Our target is a polyhydroxyalkanoic acid system family protein from Ferrimonas balearica.

Here is the target sequence: MGSIHIERSHDLSVAELDALVSDLSGQLAREYQLRVQRRGDMVHFSRNGARGTLLPGPSHLVITLELGFLLRPFRDGIHQAIERQLDALLG

And here is our starting nanobody, numbered sequentially along its chain: QVQLQESGGGLVQAGGSLRLSCAASGTIFSDSPSGWYRQAPGKERELVAGILSDGRTEYADSVKGRFTISRDNAKNTVYLQMNSLKPEDTAVYYCAVIQPLSPTSGRIITYWGQGTQVTVSS

Predicted complex (target, then binder):
Amino acid sequence: MGSIHIERSHDLSVAELDALVSDLSGQLAREYQLRVQRRGDMVHFSRNGARGTLLPGPSHLVITLELGFLLRPFRDGIHQAIERQLDALLG
Amino acid sequence: QVQLQESGGGLVQAGGSLRLSCAASGTIFSDSPSGWYRQAPGKERELVAGILSDGRTEYADSVKGRFTISRDNAKNTVYLQMNSLKPEDTAVYYCAVIQPLSPTSGRIITYWGQGTQVTVSS
């Protein structure tokens, strides 16, 4: 359907995790024209036609994105692009 | 690059009809999902009608049966036929076109028109 869900394990320190969350949030905002709002530990994303979250945890992080009708054809490409961005940041 | 020019808005009495047009410049319009959003004062912009490259369409529930989206690929133009207009349809209508930023990146870009006002009087 129009949903993306990514869970990644990590062994980052608190400082490394915070840097990754900031970098990834900025990249997603720029690449997909998303508004970003941080509330506590969770990052919320929104735009016309998409909403999502980034939830960092101590050993995992979780990204969700719900895509509206016009963006659904790009779901698999967006999913793979986010996976590549995570690979780059975690590698 | 893609530039979008909307036309066809205006003032109309309830029960009337309007046809909005969105002309796109560029070579990739026929492969790009396209649609119409609207924004009434104090409300969020909402998808009214969309059309995908394979011709599939979706409509907001509030406009089903009254509005029809169509596309003329030879003219690079997307249309919104609006029949049986209601005062609740009053809004600025925006055309949107979504295309890949490059063939391989998985990244996208959304182009928006400037908007055209539709006002439906009772």

Every structure and every change in binding here is a computational prediction, unconfirmed by measurement.

Our first candidate is T57V, and once it is introduced, the nanobody is predicted to become neither a tighter nor a weaker binder. Its Thr57, in CDR2, only grazes the target's Phe69, and valine does the same. Trading a hydroxyl for a methyl seems to matter little with so little contact. The starting design remains the current lead.

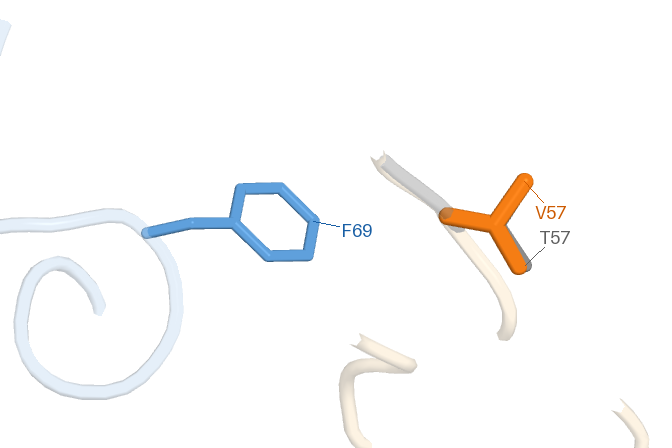
T57V beside the target's Phe69, with the old side chain in gray, the new one in orange and the target in blue. Throughout, dashed lines are the polar contacts of just the one model drawn; the text counts only contacts that most of the models share.

Next comes P100L, in CDR3, and predicted affinity turns out higher. Proline and leucine both rest against the target's Phe74, but the loop changes elsewhere. The binder's Ile108 gains a backbone-to-backbone hydrogen bond with target Glu31, and its Thr110 gains a backbone hydrogen bond to target Gln33, while its Arg107 loses a salt bridge to that same Glu31. Removing the rigid proline may let the loop settle while keeping a hydrophobic contact. We carry P100L forward.

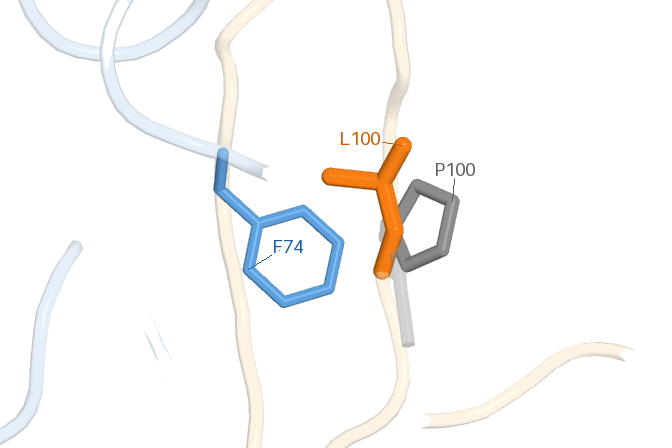
P100L next to the target's Phe74.

If the binder takes on E58M and R107T together, its engagement with the target will likely be severely impaired. In the current lead, CDR2's Glu58 lies against target Phe69 and forms a salt bridge with target Arg72, while CDR3's Arg107 leans on target Glu31. With both charges removed, no reliable bound structure emerges, so we cannot divide the blame. Neither mutation stays.

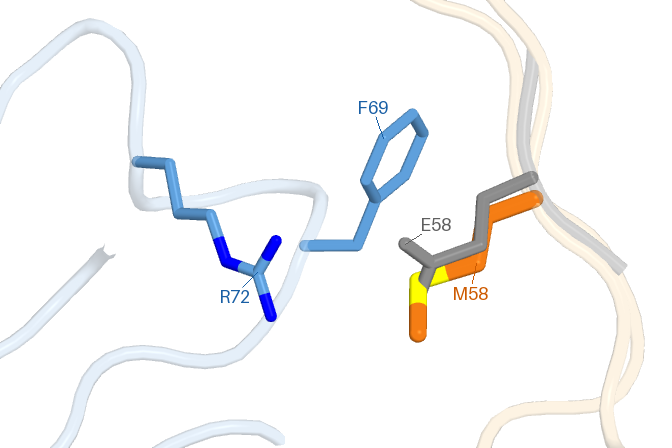
E58M with the target's Phe69 and Arg72.

With G106R, the modelled binder appears to hold the target far less tightly. Gly106 in CDR3 just brushes the target's Tyr32 and Ile78. Arginine reaches target Ala81, but brings its positive charge close to target Arg84. The binder's Thr104 also loses its backbone hydrogen bond to Arg84, and its Ile108 shifts from target Leu71 to Ile78. Repulsion and a displaced loop are plausible causes, and we keep the glycine.

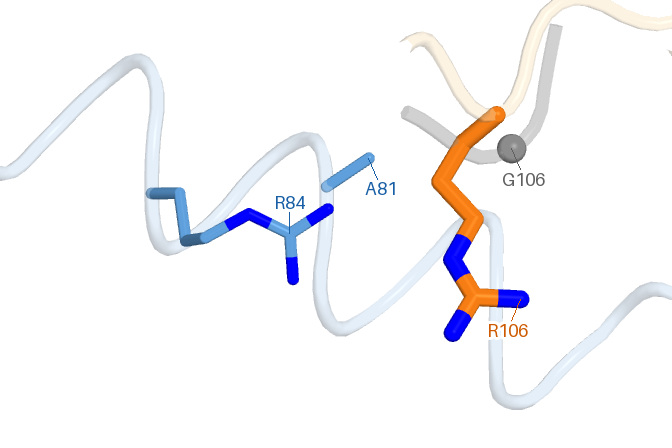
G106R with the target's Ala81 and Arg84.

Now a note on I109V: predicted binding stays put. Isoleucine at this CDR3 position sits against the target's Gln33, and valine, one carbon smaller, keeps that contact. The extra carbon apparently adds little, and the current lead is unchanged.

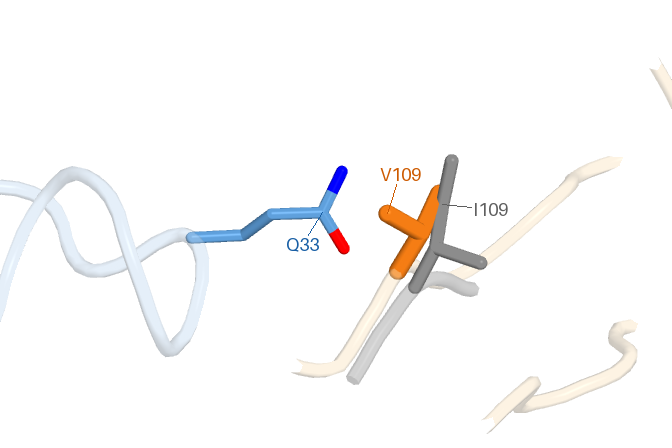
I109V beside the target's Gln33.

Once L52A and T57Y are introduced into CDR2, we expect a much weaker binder. Its Leu52 covers the target's Phe69, Leu70 and Pro73, whereas alanine reaches only Phe69. Tyrosine at 57, for all its size, skims Phe69 just as threonine does. Lost hydrophobic coverage is the likelier explanation, although this candidate does not separate the two mutations. We drop both.

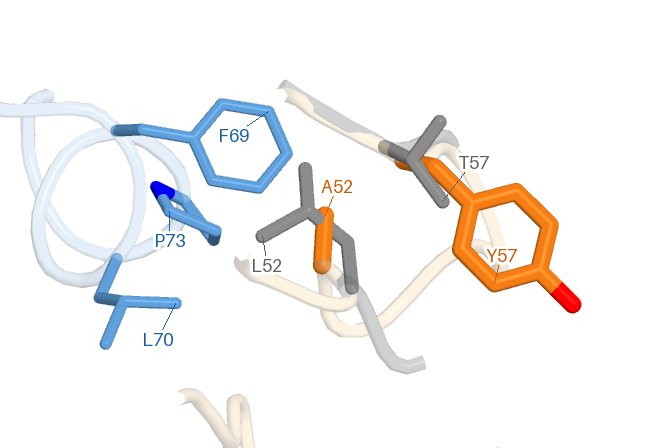
L52A and T57Y with the target's Phe69, Leu70 and Pro73.

Following E58D and I109T, computed affinity comes out higher. In CDR2, the shorter Asp58 still meets target Phe69 but gives up the salt bridge to target Arg72, so that bridge seems dispensable. In CDR3, Thr109 turns a packing contact with target Gln33 into a hydrogen bond, a natural match for a polar partner. Either mutation could be responsible, and both join P100L in the current lead.

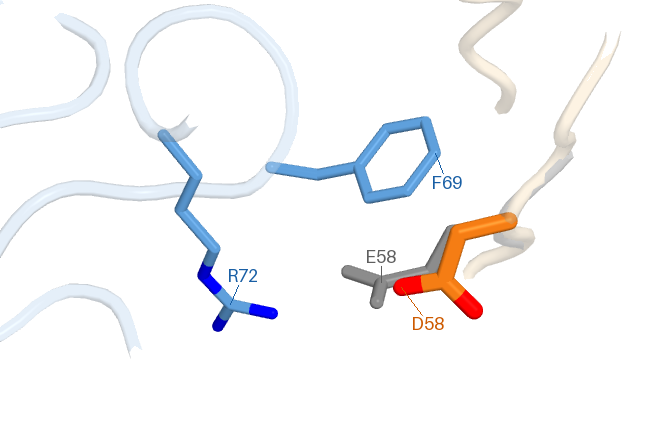
E58D with the target's Phe69 and Arg72.

If we give the binder G50L, its engagement will likely suffer badly. Gly50, in CDR2, makes only glancing contact with the target's Phe69 and Leu70. Leucine might seem suited to such greasy neighbours, yet this candidate cannot be placed on the target with confidence. Perhaps there is no room for the side chain. We set it aside.

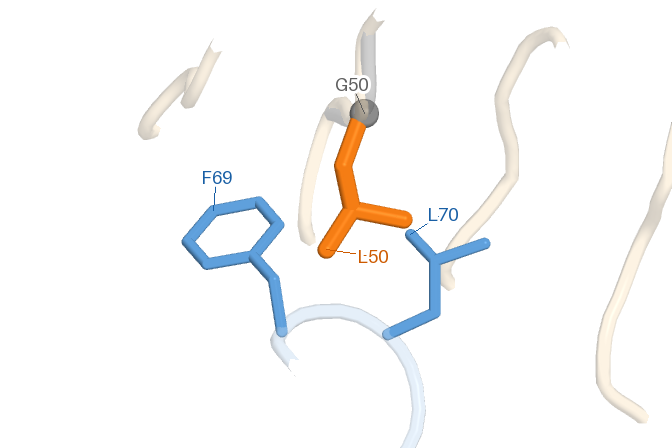
G50L laid onto the earlier design's pose, beside the target's Phe69 and Leu70.

With I98L and S105N, both in CDR3, the binder is predicted to grip far less tightly. Leucine at 98 touches the same target residues as isoleucine: Leu70, Leu71 and Phe74. The binder's Ser105 has a hydrogen bond to target Glu31 and a backbone hydrogen bond to target Tyr32, and asparagine loses both, hovering near those residues and the target's Ala81 and Arg84. Binder Ile108 does pick up target Ile78. The lost bonds are a reasonable suspect, though leucine's different branching may matter too. Neither mutation is kept.

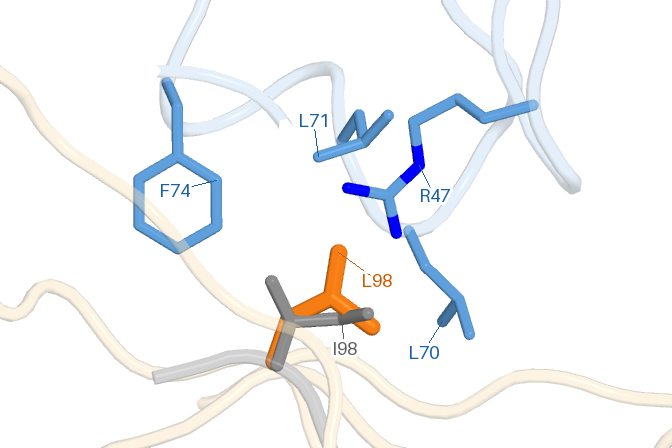
I98L among the target's Arg47, Leu70, Leu71 and Phe74.

A word on R107T by itself: predicted binding goes down. The binder's Arg107 lies along target Glu31, and threonine keeps that contact and even adds a hydrogen bond. The contacts alone therefore don't explain the loss, though a positive charge near glutamate may help even without a direct salt bridge. Arginine stays.

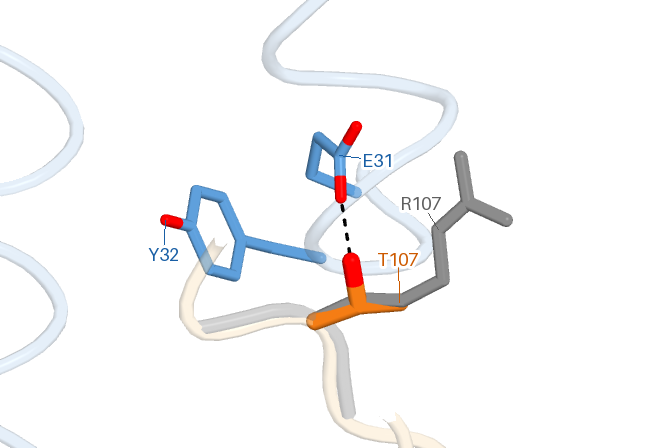
R107T with the target's Glu31 and Tyr32.

Once G50T and I51V go in, the nanobody becomes a far weaker binder in the prediction. In the current lead, both CDR2 residues make only faint contact with the target's Phe69 and Leu70, and the candidate yields no trustworthy complex. Crowding at 50 would fit what we saw with leucine, but we cannot exclude a role for Val51. We discard the pair.

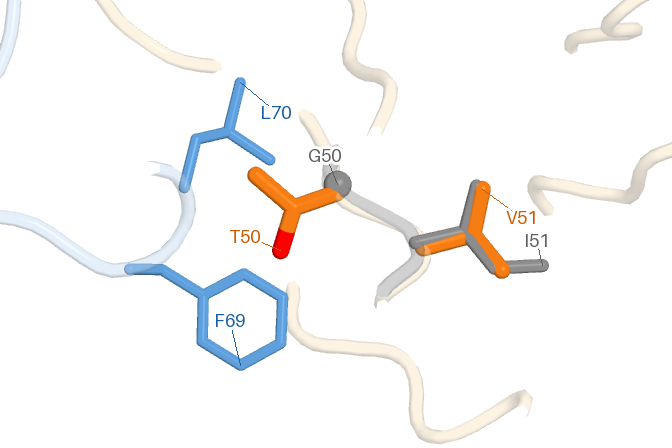
G50T and I51V laid onto the earlier design's pose, near the target's Phe69 and Leu70.

Predicted affinity following G50H turns out far lower. Histidine puts a polar ring where the binder's glycine skirts target Phe69 and Leu70, and again no dependable binding arrangement is found. Chemically different side chains fare alike here, which points toward a lack of space. The current lead stands.

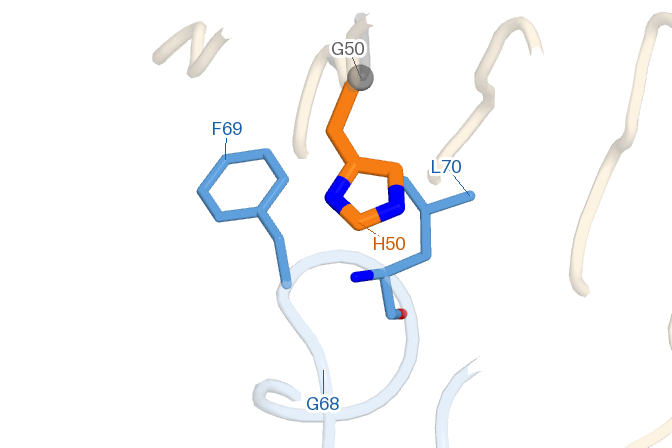
G50H with the target's Gly68, Phe69 and Leu70.

If the binder takes on I98V and T109V, its engagement is expected to be impaired. Val98 still contacts the target's Leu70, Leu71 and Phe74, but offers less hydrophobic bulk. Val109 rests on target Gln33 without threonine's hydrogen bond. Looser packing, the missing bond or both could account for the decline, and we keep neither CDR3 mutation.

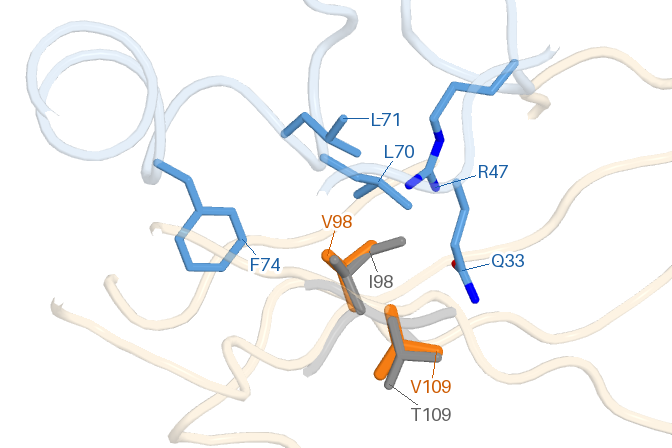
I98V and T109V with the target's Gln33, Arg47, Leu70, Leu71 and Phe74.

With T110D, the modelled binder appears to hold the target more tightly. Thr110, in CDR3, hydrogen-bonds to the target's Gln33 and Arg47, with a backbone hydrogen bond to Gln33 as well. Aspartate replaces these with a salt bridge to Arg47, and the binder's Thr109 loses its own bond to Gln33. Pairing opposite charges seems to outweigh those losses. T110D enters the current lead.

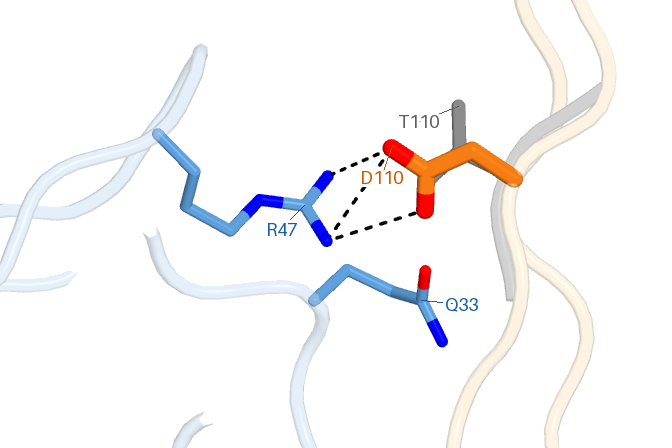
T110D with the target's Gln33 and Arg47.

A note on G50Y: computed binding drops sharply. Tyrosine puts a large aromatic ring where the binder's glycine scarcely meets target Phe69 and Leu70. We get no credible complex to inspect, but the result again fits a position with no room to spare. We leave it behind.

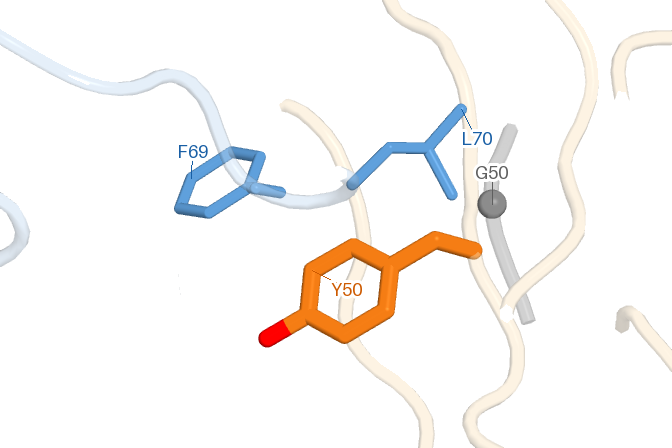
G50Y near the target's Phe69 and Leu70.

Once G35R and I98Y are introduced, the prediction is a much weaker binder. Gly35, in CDR1, lightly touches target Leu70, and CDR3's Ile98 nestles against the target's Leu70, Leu71 and Phe74. The candidate has no convincing bound structure. A charge and a bulky ring may be more than this hydrophobic patch can accommodate, though we cannot single out either. Both are dropped.

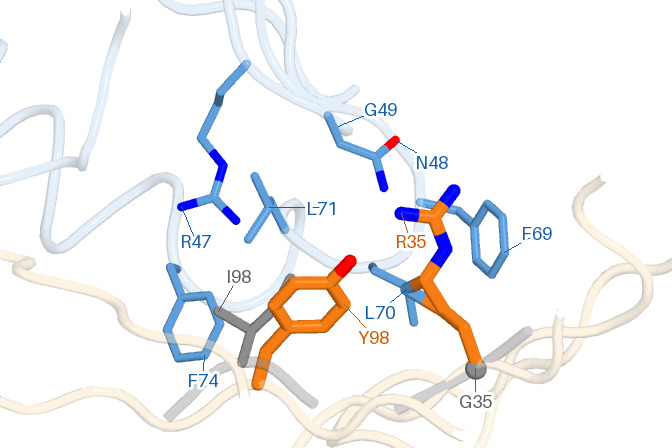
I98Y and G35R with target residues including Arg47, Asn48, Leu70, Leu71 and Phe74.

Following T104V, predicted affinity is essentially unchanged. This CDR3 residue makes a backbone hydrogen bond to the target's Arg84, and valine preserves it, presumably because the bond does not need threonine's side chain. The current lead keeps Thr104.

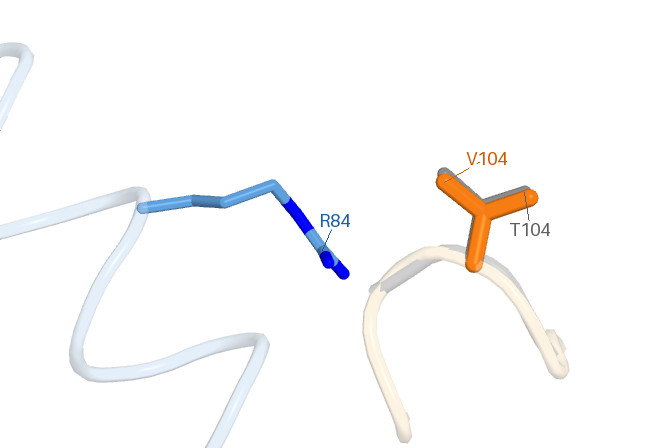
T104V beside the target's Arg84.

That brings us to our best design, which carries E58D, P100L, I109T and T110D and is predicted to bind far better than the starting nanobody, with a confidently modelled interface.

Here is its sequence: QVQLQESGGGLVQAGGSLRLSCAASGTIFSDSPSGWYRQAPGKERELVAGILSDGRTDYADSVKGRFTISRDNAKNTVYLQMNSLKPEDTAVYYCAVIQLLSPTSGRITDYWGQGTQVTVSS

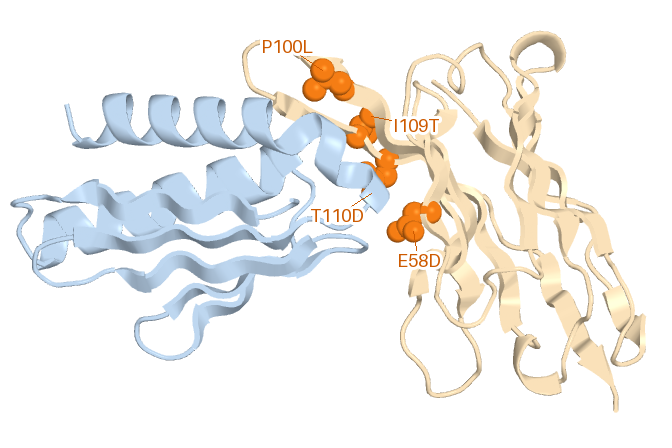
The whole final complex, with the target in pale blue, the binder in pale orange and the side chains that differ from the start as orange spheres.

So what does this target want? The predictions favor hydrophobic coverage of its helical patch of Phe69, Leu70, Leu71, Pro73 and Phe74. The binder supplies that through Pro33, Leu52, Ile98, Leu100 and Ile108, helped by framework Tyr37 and Leu47, while its Tyr37 and Trp112 meet target Asn48. Leucine is preferred over proline at 100, possibly for the freedom it gives CDR3.

Around that patch, the predictions favor matched polar partners on the binder: Asp110 for target Arg47, Arg107 for target Glu31, and a small Ser105 bonding to target Glu31 and Tyr32. Backbone hydrogen bonds tie binder Thr104 to target Arg84, and binder Ile108 to target Glu31 and Gln33. The binder's Asp58 and Thr109 are favored as a pair, and valine is tolerated at 57 and 104.

As for what to avoid, the predictions argue against arginine at binder position 106, close to target Arg84, and against trading Arg107 for threonine. Candidates that shrink Leu52, replace Ile98 or Ser105, or put methionine at 58 or arginine at 35 also lose ground, although that evidence comes from paired mutations. And they consistently favor glycine at 50, where every candidate with a side chain is predicted to bind far more weakly.